User: A tryptophan stands out on one helix of my target, a polyketide cyclase from Actinomycetes.

The target sequence is: MIRATARSAAQPELLWRLASDVEHWGDRLPTVDSVRPLDGASHGGPTCAGSRFEVRQPGLPRAVWEVTEWREGRTFTWVSTTPGVRSTATHTVAADGAGSRLELSLEWTGALAWALRLAIGRKAQGMVETEAETFARLAEQA

My starting 64-residue minibinder is: SFEAFSPRMQELIIMMLAVLAEILRVEDEGGEGAYDRDEELFERLLELMRQAREEAEAVRRRQQ

Computed backbone of the complex, before any changes:
């Protein structure tokens, strides 16, 4: 399992608002080129379980992520499927002293998970660390 | 064990290992062209993974 945590001086509510607005990650993160909603009838509506997105990242094939859990203000989980592998990522915001923290996790499961861990494990750890730090700093500037 | 896999699956595993070795080599070298090379290699890996899933299903069907 890959994990990263970043602390922020910002209030948890603001950090959540920035991190959970996945459609705008391309404007906020150096690790994401774009995030595009896939459900035409639900684009522009609130993100919830079942919401699906096409995510493009530098040096990686495009991927489809589907939200499986959404707890407003607290956490969301989304999953992506490639042949023989389920990728599960969780984004959690919590209060931390006078400020907040963002906790990220990424896990690969399935018969071919070993292939993805070898192919992108080091790159994915760096990208998750960058994501957490970037949101924490952006929240302090808002 | 490796010997327990079908001959086609053995071939696919070897090909995936070769692609993985190249991905790691390219990432260690870095440079401006590494993004394009990485994406191509990752797409090749995903195609091999697709074929491996199909072979695993075919083996299961033969065993029914």
């Amino acid at each position: 399992m890959i994990r990263a945590t970043a602390r922020s001086a910002a209030q948890p509510e603001l950090l959540w608002r920035l991190a959970s607005d996945v459609e705008h990650w391309g404007d906020r993160l150096p690790t994401v080129d774009s995030v595009r909603p896939l459900d035409g009838a639900s684009h522009g509506g609130p993100t919830c379980a079942g919401s699906r997105f096409e995510v493009r990242q530098p040096g990686l094939p495009r991927a489809v992520w589907e939200v499986t859990e959404w707890r407003e203000g607290r956490t969301f989980t989304w999953v992506s499927t490639t042949p023989g592998v389920r990728s599960t990522a969780t984004h959690t915001v919590a209060a931390d002293g006078a400020g907040s923290r963002l906790e990220l996790s990424l896990e690969w499961t399935g018969a071919l998970a070993w292939a993805l861990r070898l192919a992108i494990g080091r790159k994915a750890q760096g990208m998750v660390e960058t994501e957490a730090e970037t949101f924490a700093r952006l929240a302090e500037q808002a | 064990s490796f010997e327990a896999f079908s001959p086609r699956m053995q071939e696919l595993i070897i090909m995936m290992l070769a692609v993985l070795a190249e991905i790691l080599r390219v990432e260690d070298e870095g440079g401006e062209g590494a993004y394009d090379r990485d994406e191509e290699l990752f797409e090749r890996l995903l195609e091999l993974m697709r074929q491996a899933r199909e072979e695993a299903e075919a083996v299961r069907r033969r065993q029914q």

How do they meet?

Model: The binder's first helix lies against that tryptophan, W114, and the target's nearby A115, L118, A119 and R122. Its second helix covers the target loops around P61 and P83. Every structure and effect here is computed by prediction, with nothing measured in a lab. Each binder mutant is compared with the baseline, the best design so far.

User: In what direction, if any, would L45F with M49E move binding?

Model: Sharply downward, by prediction, with no reliable placement on the target. On the second helix, L45 grazes target A115 and A119, while M49 nestles against P83, L112 and L116. A charge may suit that greasy patch poorly, though neither mutation is isolated.

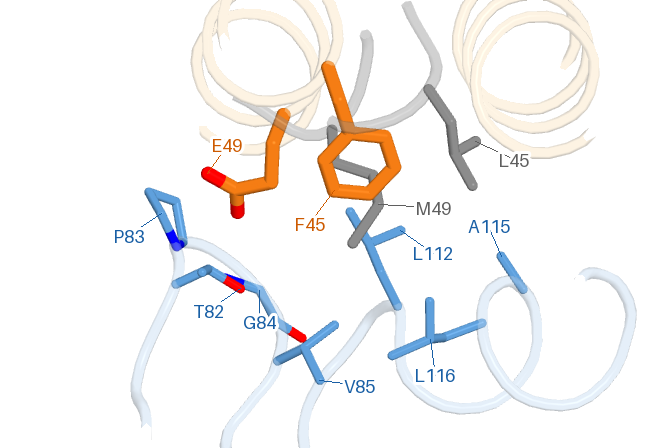
L45F and M49E near target P83, L112 and L116, with old side chains gray, new ones orange and target residues blue. These views use one predicted model apiece and draw its polar contacts as dashes; a bond that most other predictions lack is treated as absent in the text.

User: True or false: F42V would boost affinity.

Model: False; predicted affinity plunges, and the pose becomes uncertain. F42 reaches from the second helix to target L60, P61, A119 and I120. Valine is probably too small to bridge that loop and helix.

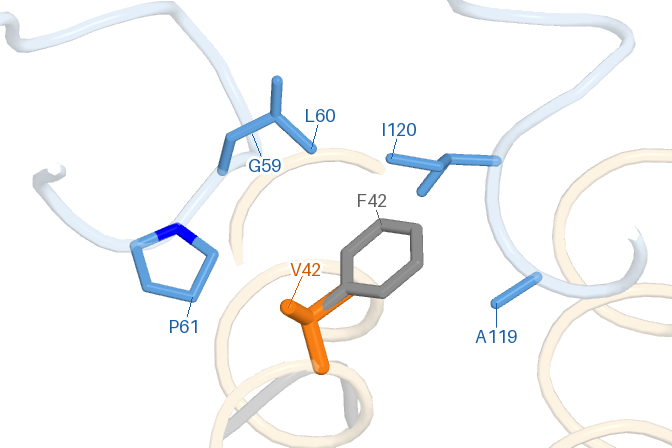
F42V overlaid on the baseline pose, near target L60, P61, A119 and I120.

User: Would L17V with E43M bind any differently from the baseline?

Model: Yes, far more weakly in the prediction. Binder L17 rests on target W114, and E43 on target P61. The mutant has no dependable pose to show which change matters.

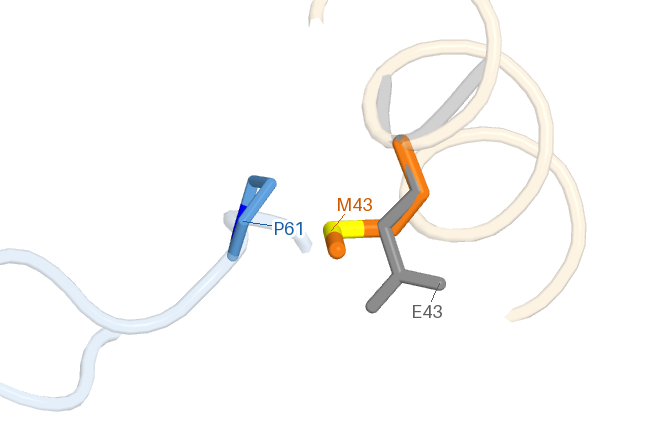
E43M overlaid on the baseline pose, beside target P61.

User: Is I23L with D28G likely to strengthen binding?

Model: No, it is predicted to weaken it greatly, leaving no clear pose. I23 skims target A119, and D28 forms a salt bridge with target R122. Glycine removes that charge and may loosen the first helix, though I23L could also contribute.

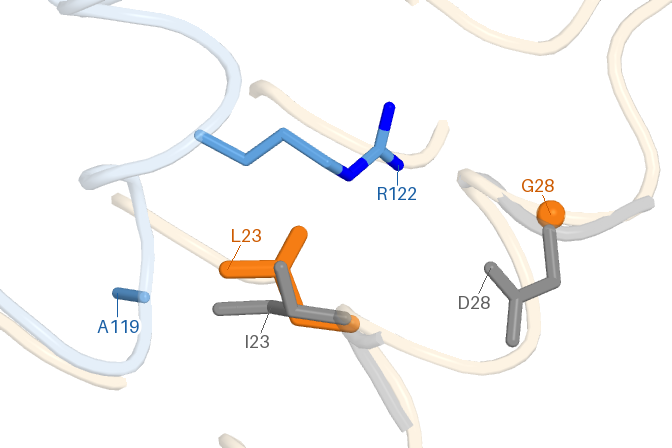
I23L and D28G near target A119 and R122.

User: Which way, if any, would E43D with L45F move binding?

Model: Steeply downward, as modelled, with no trustworthy new contacts. Aspartate shortens the side chain lying on target P61, while phenylalanine may crowd target A115 and A119. Both L45F mutants fare badly, which casts suspicion without proof.

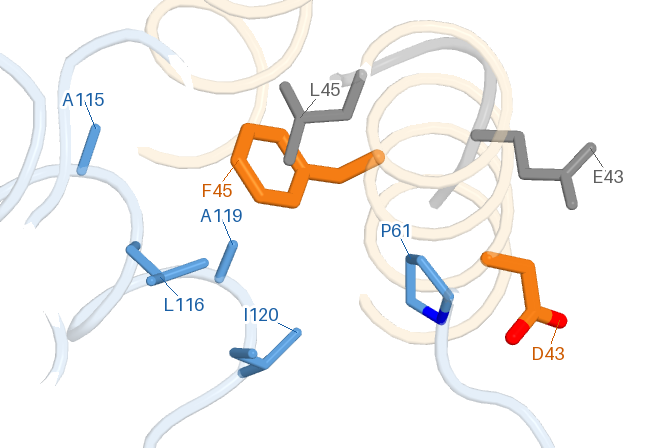
E43D and L45F near target P61, A115 and A119.

User: True or false: M49F with R50L would raise affinity.

Model: False; computed affinity falls a long way, and the placement is doubtful. Both original residues lean on target P83. A rigid ring may fit worse than flexible methionine, but the two effects cannot be separated.

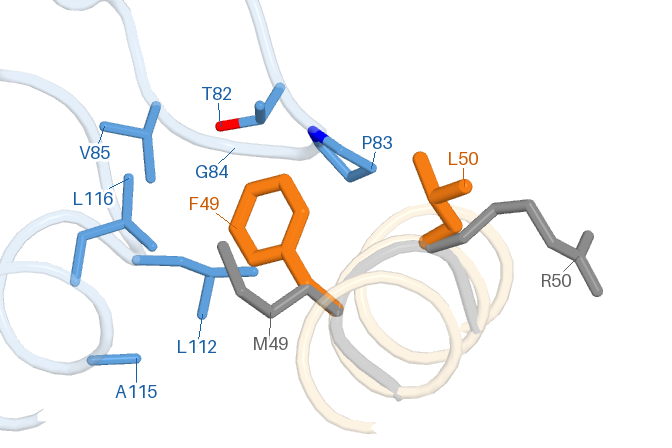
M49F and R50L overlaid on the baseline pose, near target P83, L112 and L116.

User: Would I23L with D38L change binding at all?

Model: Yes, it is expected to be much weaker. I23 only brushes target A119, and D38 target G59 and K123. With no settled mutant pose, these light contacts leave the drop unexplained.

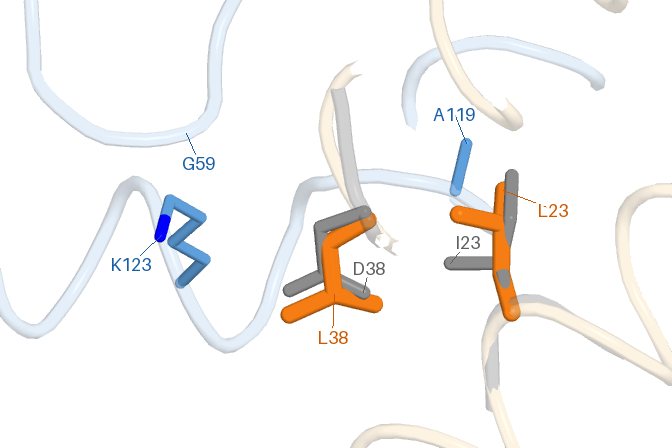
I23L and D38L overlaid on the baseline pose, near target G59, A119 and K123.

User: Is Y35M with R50F likely to tighten binding?

Model: No, predicted binding is far weaker, so the start remains the baseline. Y35 and R50 meet target P58 and P83 from opposite ends of the second helix's contact face. The mutant cannot be placed reliably, leaving the cause open.

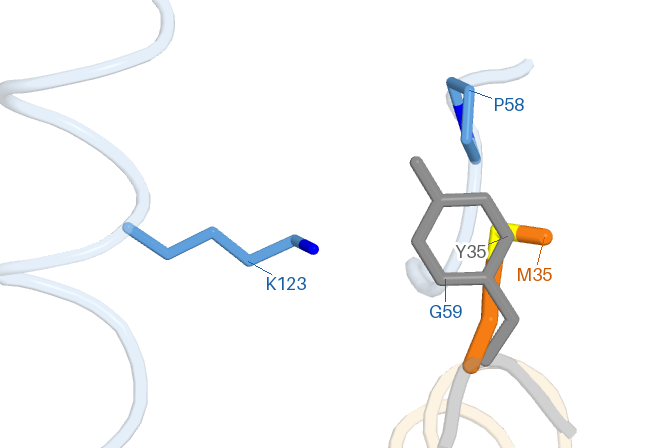
Y35M overlaid on the baseline pose, near target P58, G59 and K123.

User: In what direction, if any, would D38L with F42M shift binding?

Model: Strongly upward, by prediction, and both mutations enter the baseline. L38 settles against target G59, which aspartate only grazes. M42 keeps target P61 and I120 but gives up L60 and A119. Binder Y35 also gains target G59, while L17 leaves target W114. An uncharged side chain beside a flexible one may seat the loop better, though neither earns the credit alone.

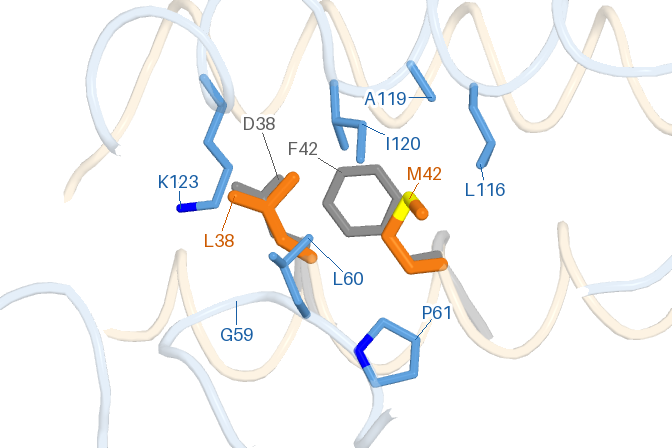
D38L and F42M near target G59, P61 and I120.

User: True or false: L24I with M42W would boost affinity.

Model: False; modelled affinity goes down. W42 adds target L60 and A119 and a hydrogen bond to the G59 backbone, while binder position 24 stays marginal. However, I23 loses target A119 and E43 loses target P61, suggesting that the large ring displaces its neighbours.

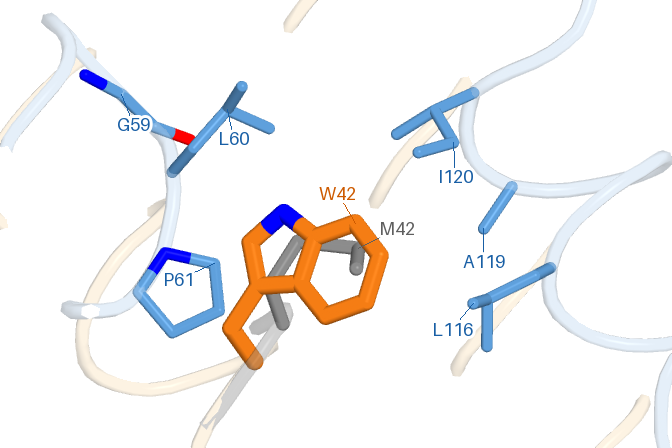
M42W among target G59, L60, P61, A119 and I120.

User: Would Y35N bind any differently from the baseline?

Model: Yes, more strongly in the prediction, so it is carried forward. Asparagine touches target P58 and G59 just as tyrosine does. A small polar side chain may suit this loop edge, but the contacts do not explain the gain.

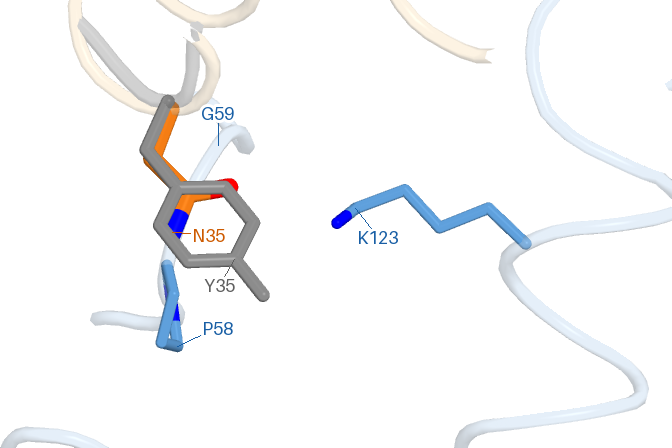
Y35N beside target P58, G59 and K123.

User: Is L20I with R53V likely to strengthen binding?

Model: Yes, a gain is predicted, and both join the baseline. I20 keeps leucine's contacts with target A115, L118 and A119. V53 retains only P83, where the baseline's arginine also reaches target G84 and L112. Compact nonpolar shapes may fit better, but either mutation could be responsible.

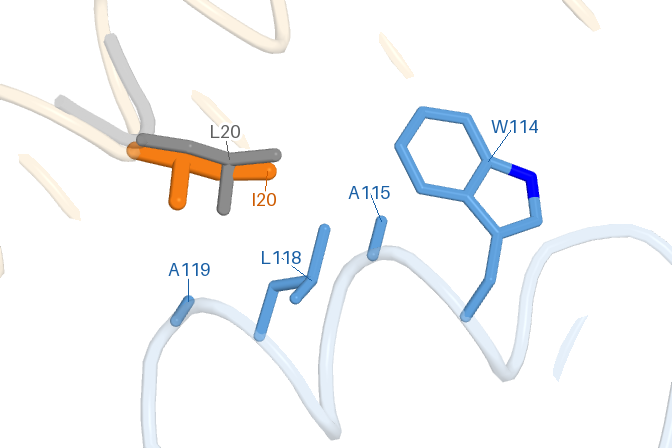
L20I against target W114, A115, L118 and A119.

User: Which way, if any, would L38Q with R50W move binding?

Model: Neither; predicted binding stays about level, and the baseline stands. Q38 keeps target G59 and hydrogen-bonds to K123, while W50 stays on target P83. Binder E27 gains a salt bridge to target R122, and E39 a backbone hydrogen bond with target G59. Such polar bonds may merely replace bonds to water.

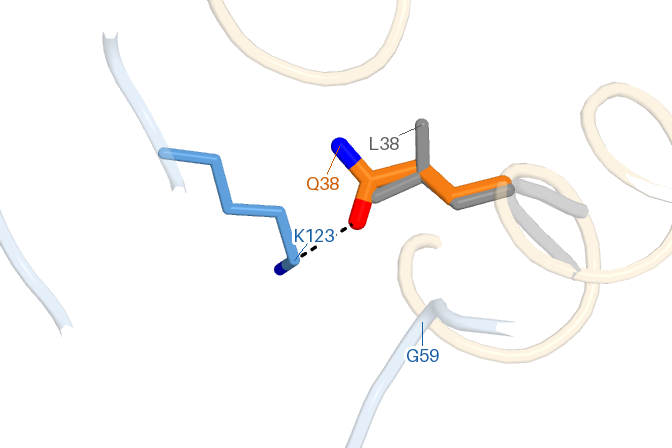
L38Q near target G59 and K123.

User: True or false: L24A with M42I would raise affinity.

Model: False; computed affinity hardly moves. Position 24 remains peripheral, and I42 meets target P61 and I120 as methionine does, apparently filling the space adequately. Added contacts from binder E27 and E39 bring no net benefit.

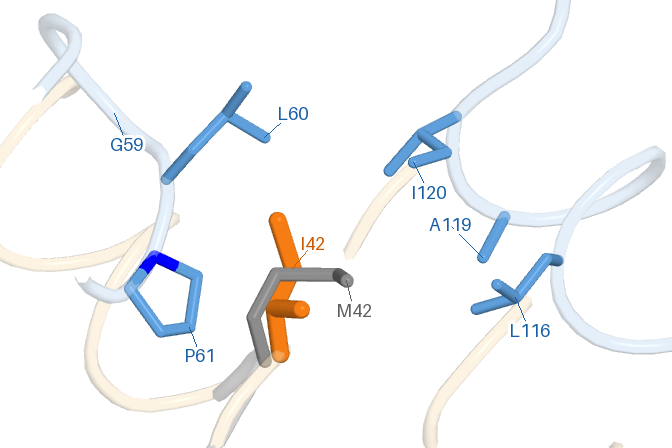
M42I near target P61 and I120.

User: Would M16F with D28N change binding at all?

Model: Yes, it is expected to weaken. F16 keeps target W114 and adds L112, but binder L17, back on W114 in this baseline, loses that contact. Position 28 scarcely reaches target R122 either way. The ring may disturb packing around the tryptophan, though the lost charge could matter too.

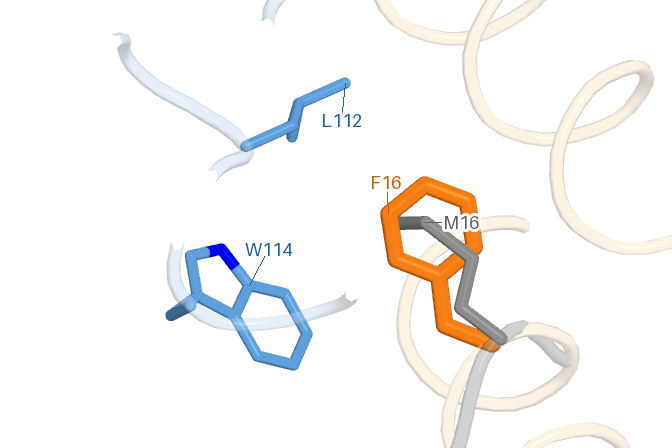
M16F beside target L112 and W114.

User: Is E27Q with R50Q likely to tighten binding?

Model: No, the prediction is roughly neutral. E27 skims target A119, I120 and K123, whereas Q27 hydrogen-bonds to the A119 backbone. Q50 keeps target P83. Neither original charge seems essential here.

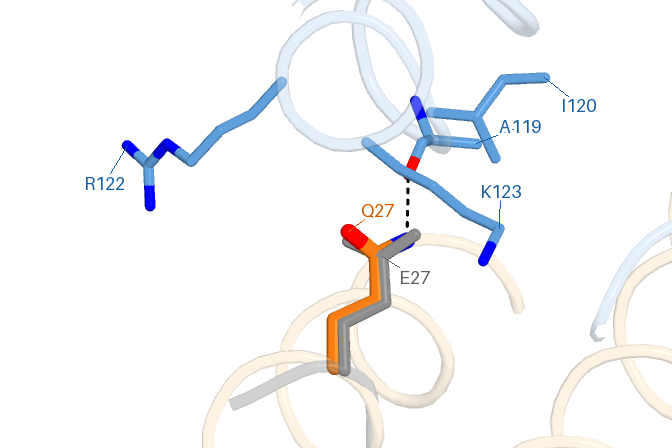
E27Q near target A119, I120, R122 and K123.

User: In what direction, if any, would E27D with L38I move binding?

Model: None to speak of, as modelled. The shorter D27 has no lasting target contact, while I38 takes over leucine's place on target G59. Binder N35 gains a hydrogen bond to target K123, and E39 meets target G59 and L60, without evident advantage.

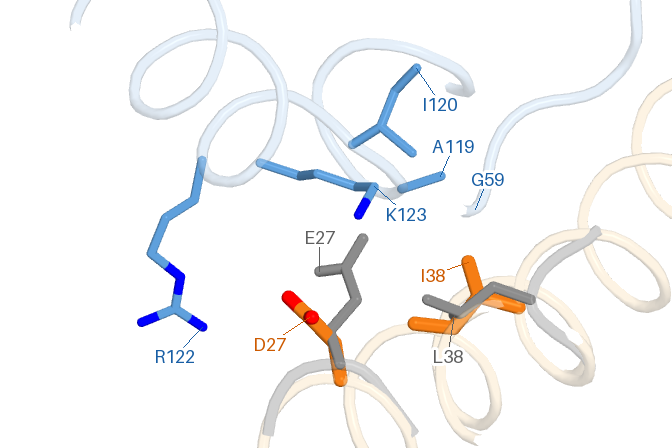
E27D and L38I near target G59, R122 and K123.

User: True or false: M42I with E43P would boost affinity.

Model: False; predicted affinity stays about level. I42 holds target P61 and I120, but P43 only grazes that target proline, and binder L46 loses it. New contacts, from L38 to target K123 and E39 to target G59, may compensate.

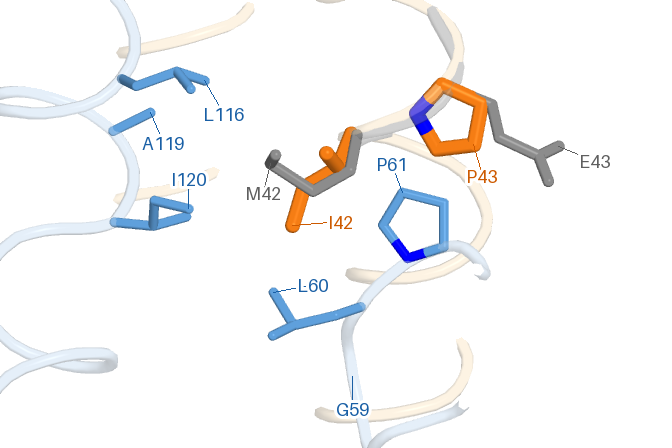
M42I and E43P near target G59, P61 and I120.

User: Which design comes out best, and what does this target want?

Model: The best carries L20I, Y35N, D38L, F42M and R53V, and is predicted to bind far better than the start.

Its sequence is: SFEAFSPRMQELIIMMLAVIAEILRVEDEGGEGANDRLEELMERLLELMRQAVEEAEAVRRRQQ

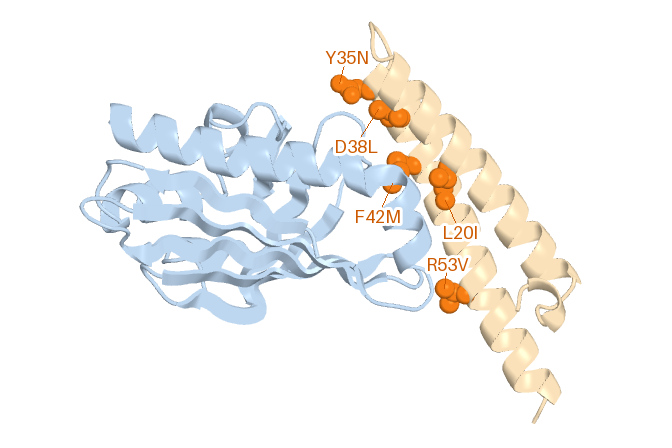
The final complex, with the target pale blue, the binder pale orange and side chains that differ from the start as orange spheres.

The predictions favor a largely nonpolar face of medium-sized side chains. On the binder's first helix, M16 and L17 cover target W114, I20 meets target A115, L118 and A119, and I23 joins it on A119.

On the second helix, they favor asparagine over tyrosine at 35, an uncharged residue at 38 against target G59, and methionine or isoleucine at 42 between target P61 and I120. Binder E43 and L46 also cover P61, M49 lies on target L112 and L116, and R50 and V53 flank target P83.

They argue against valine at 42. Less certainly, because these mutations come in pairs, they also disfavor tryptophan at 42, phenylalanine at 16, 45 or 49, glutamate at 49 and leucine at 23. Extra polar bonds around the rim bring no predicted gain in the mutants that make them.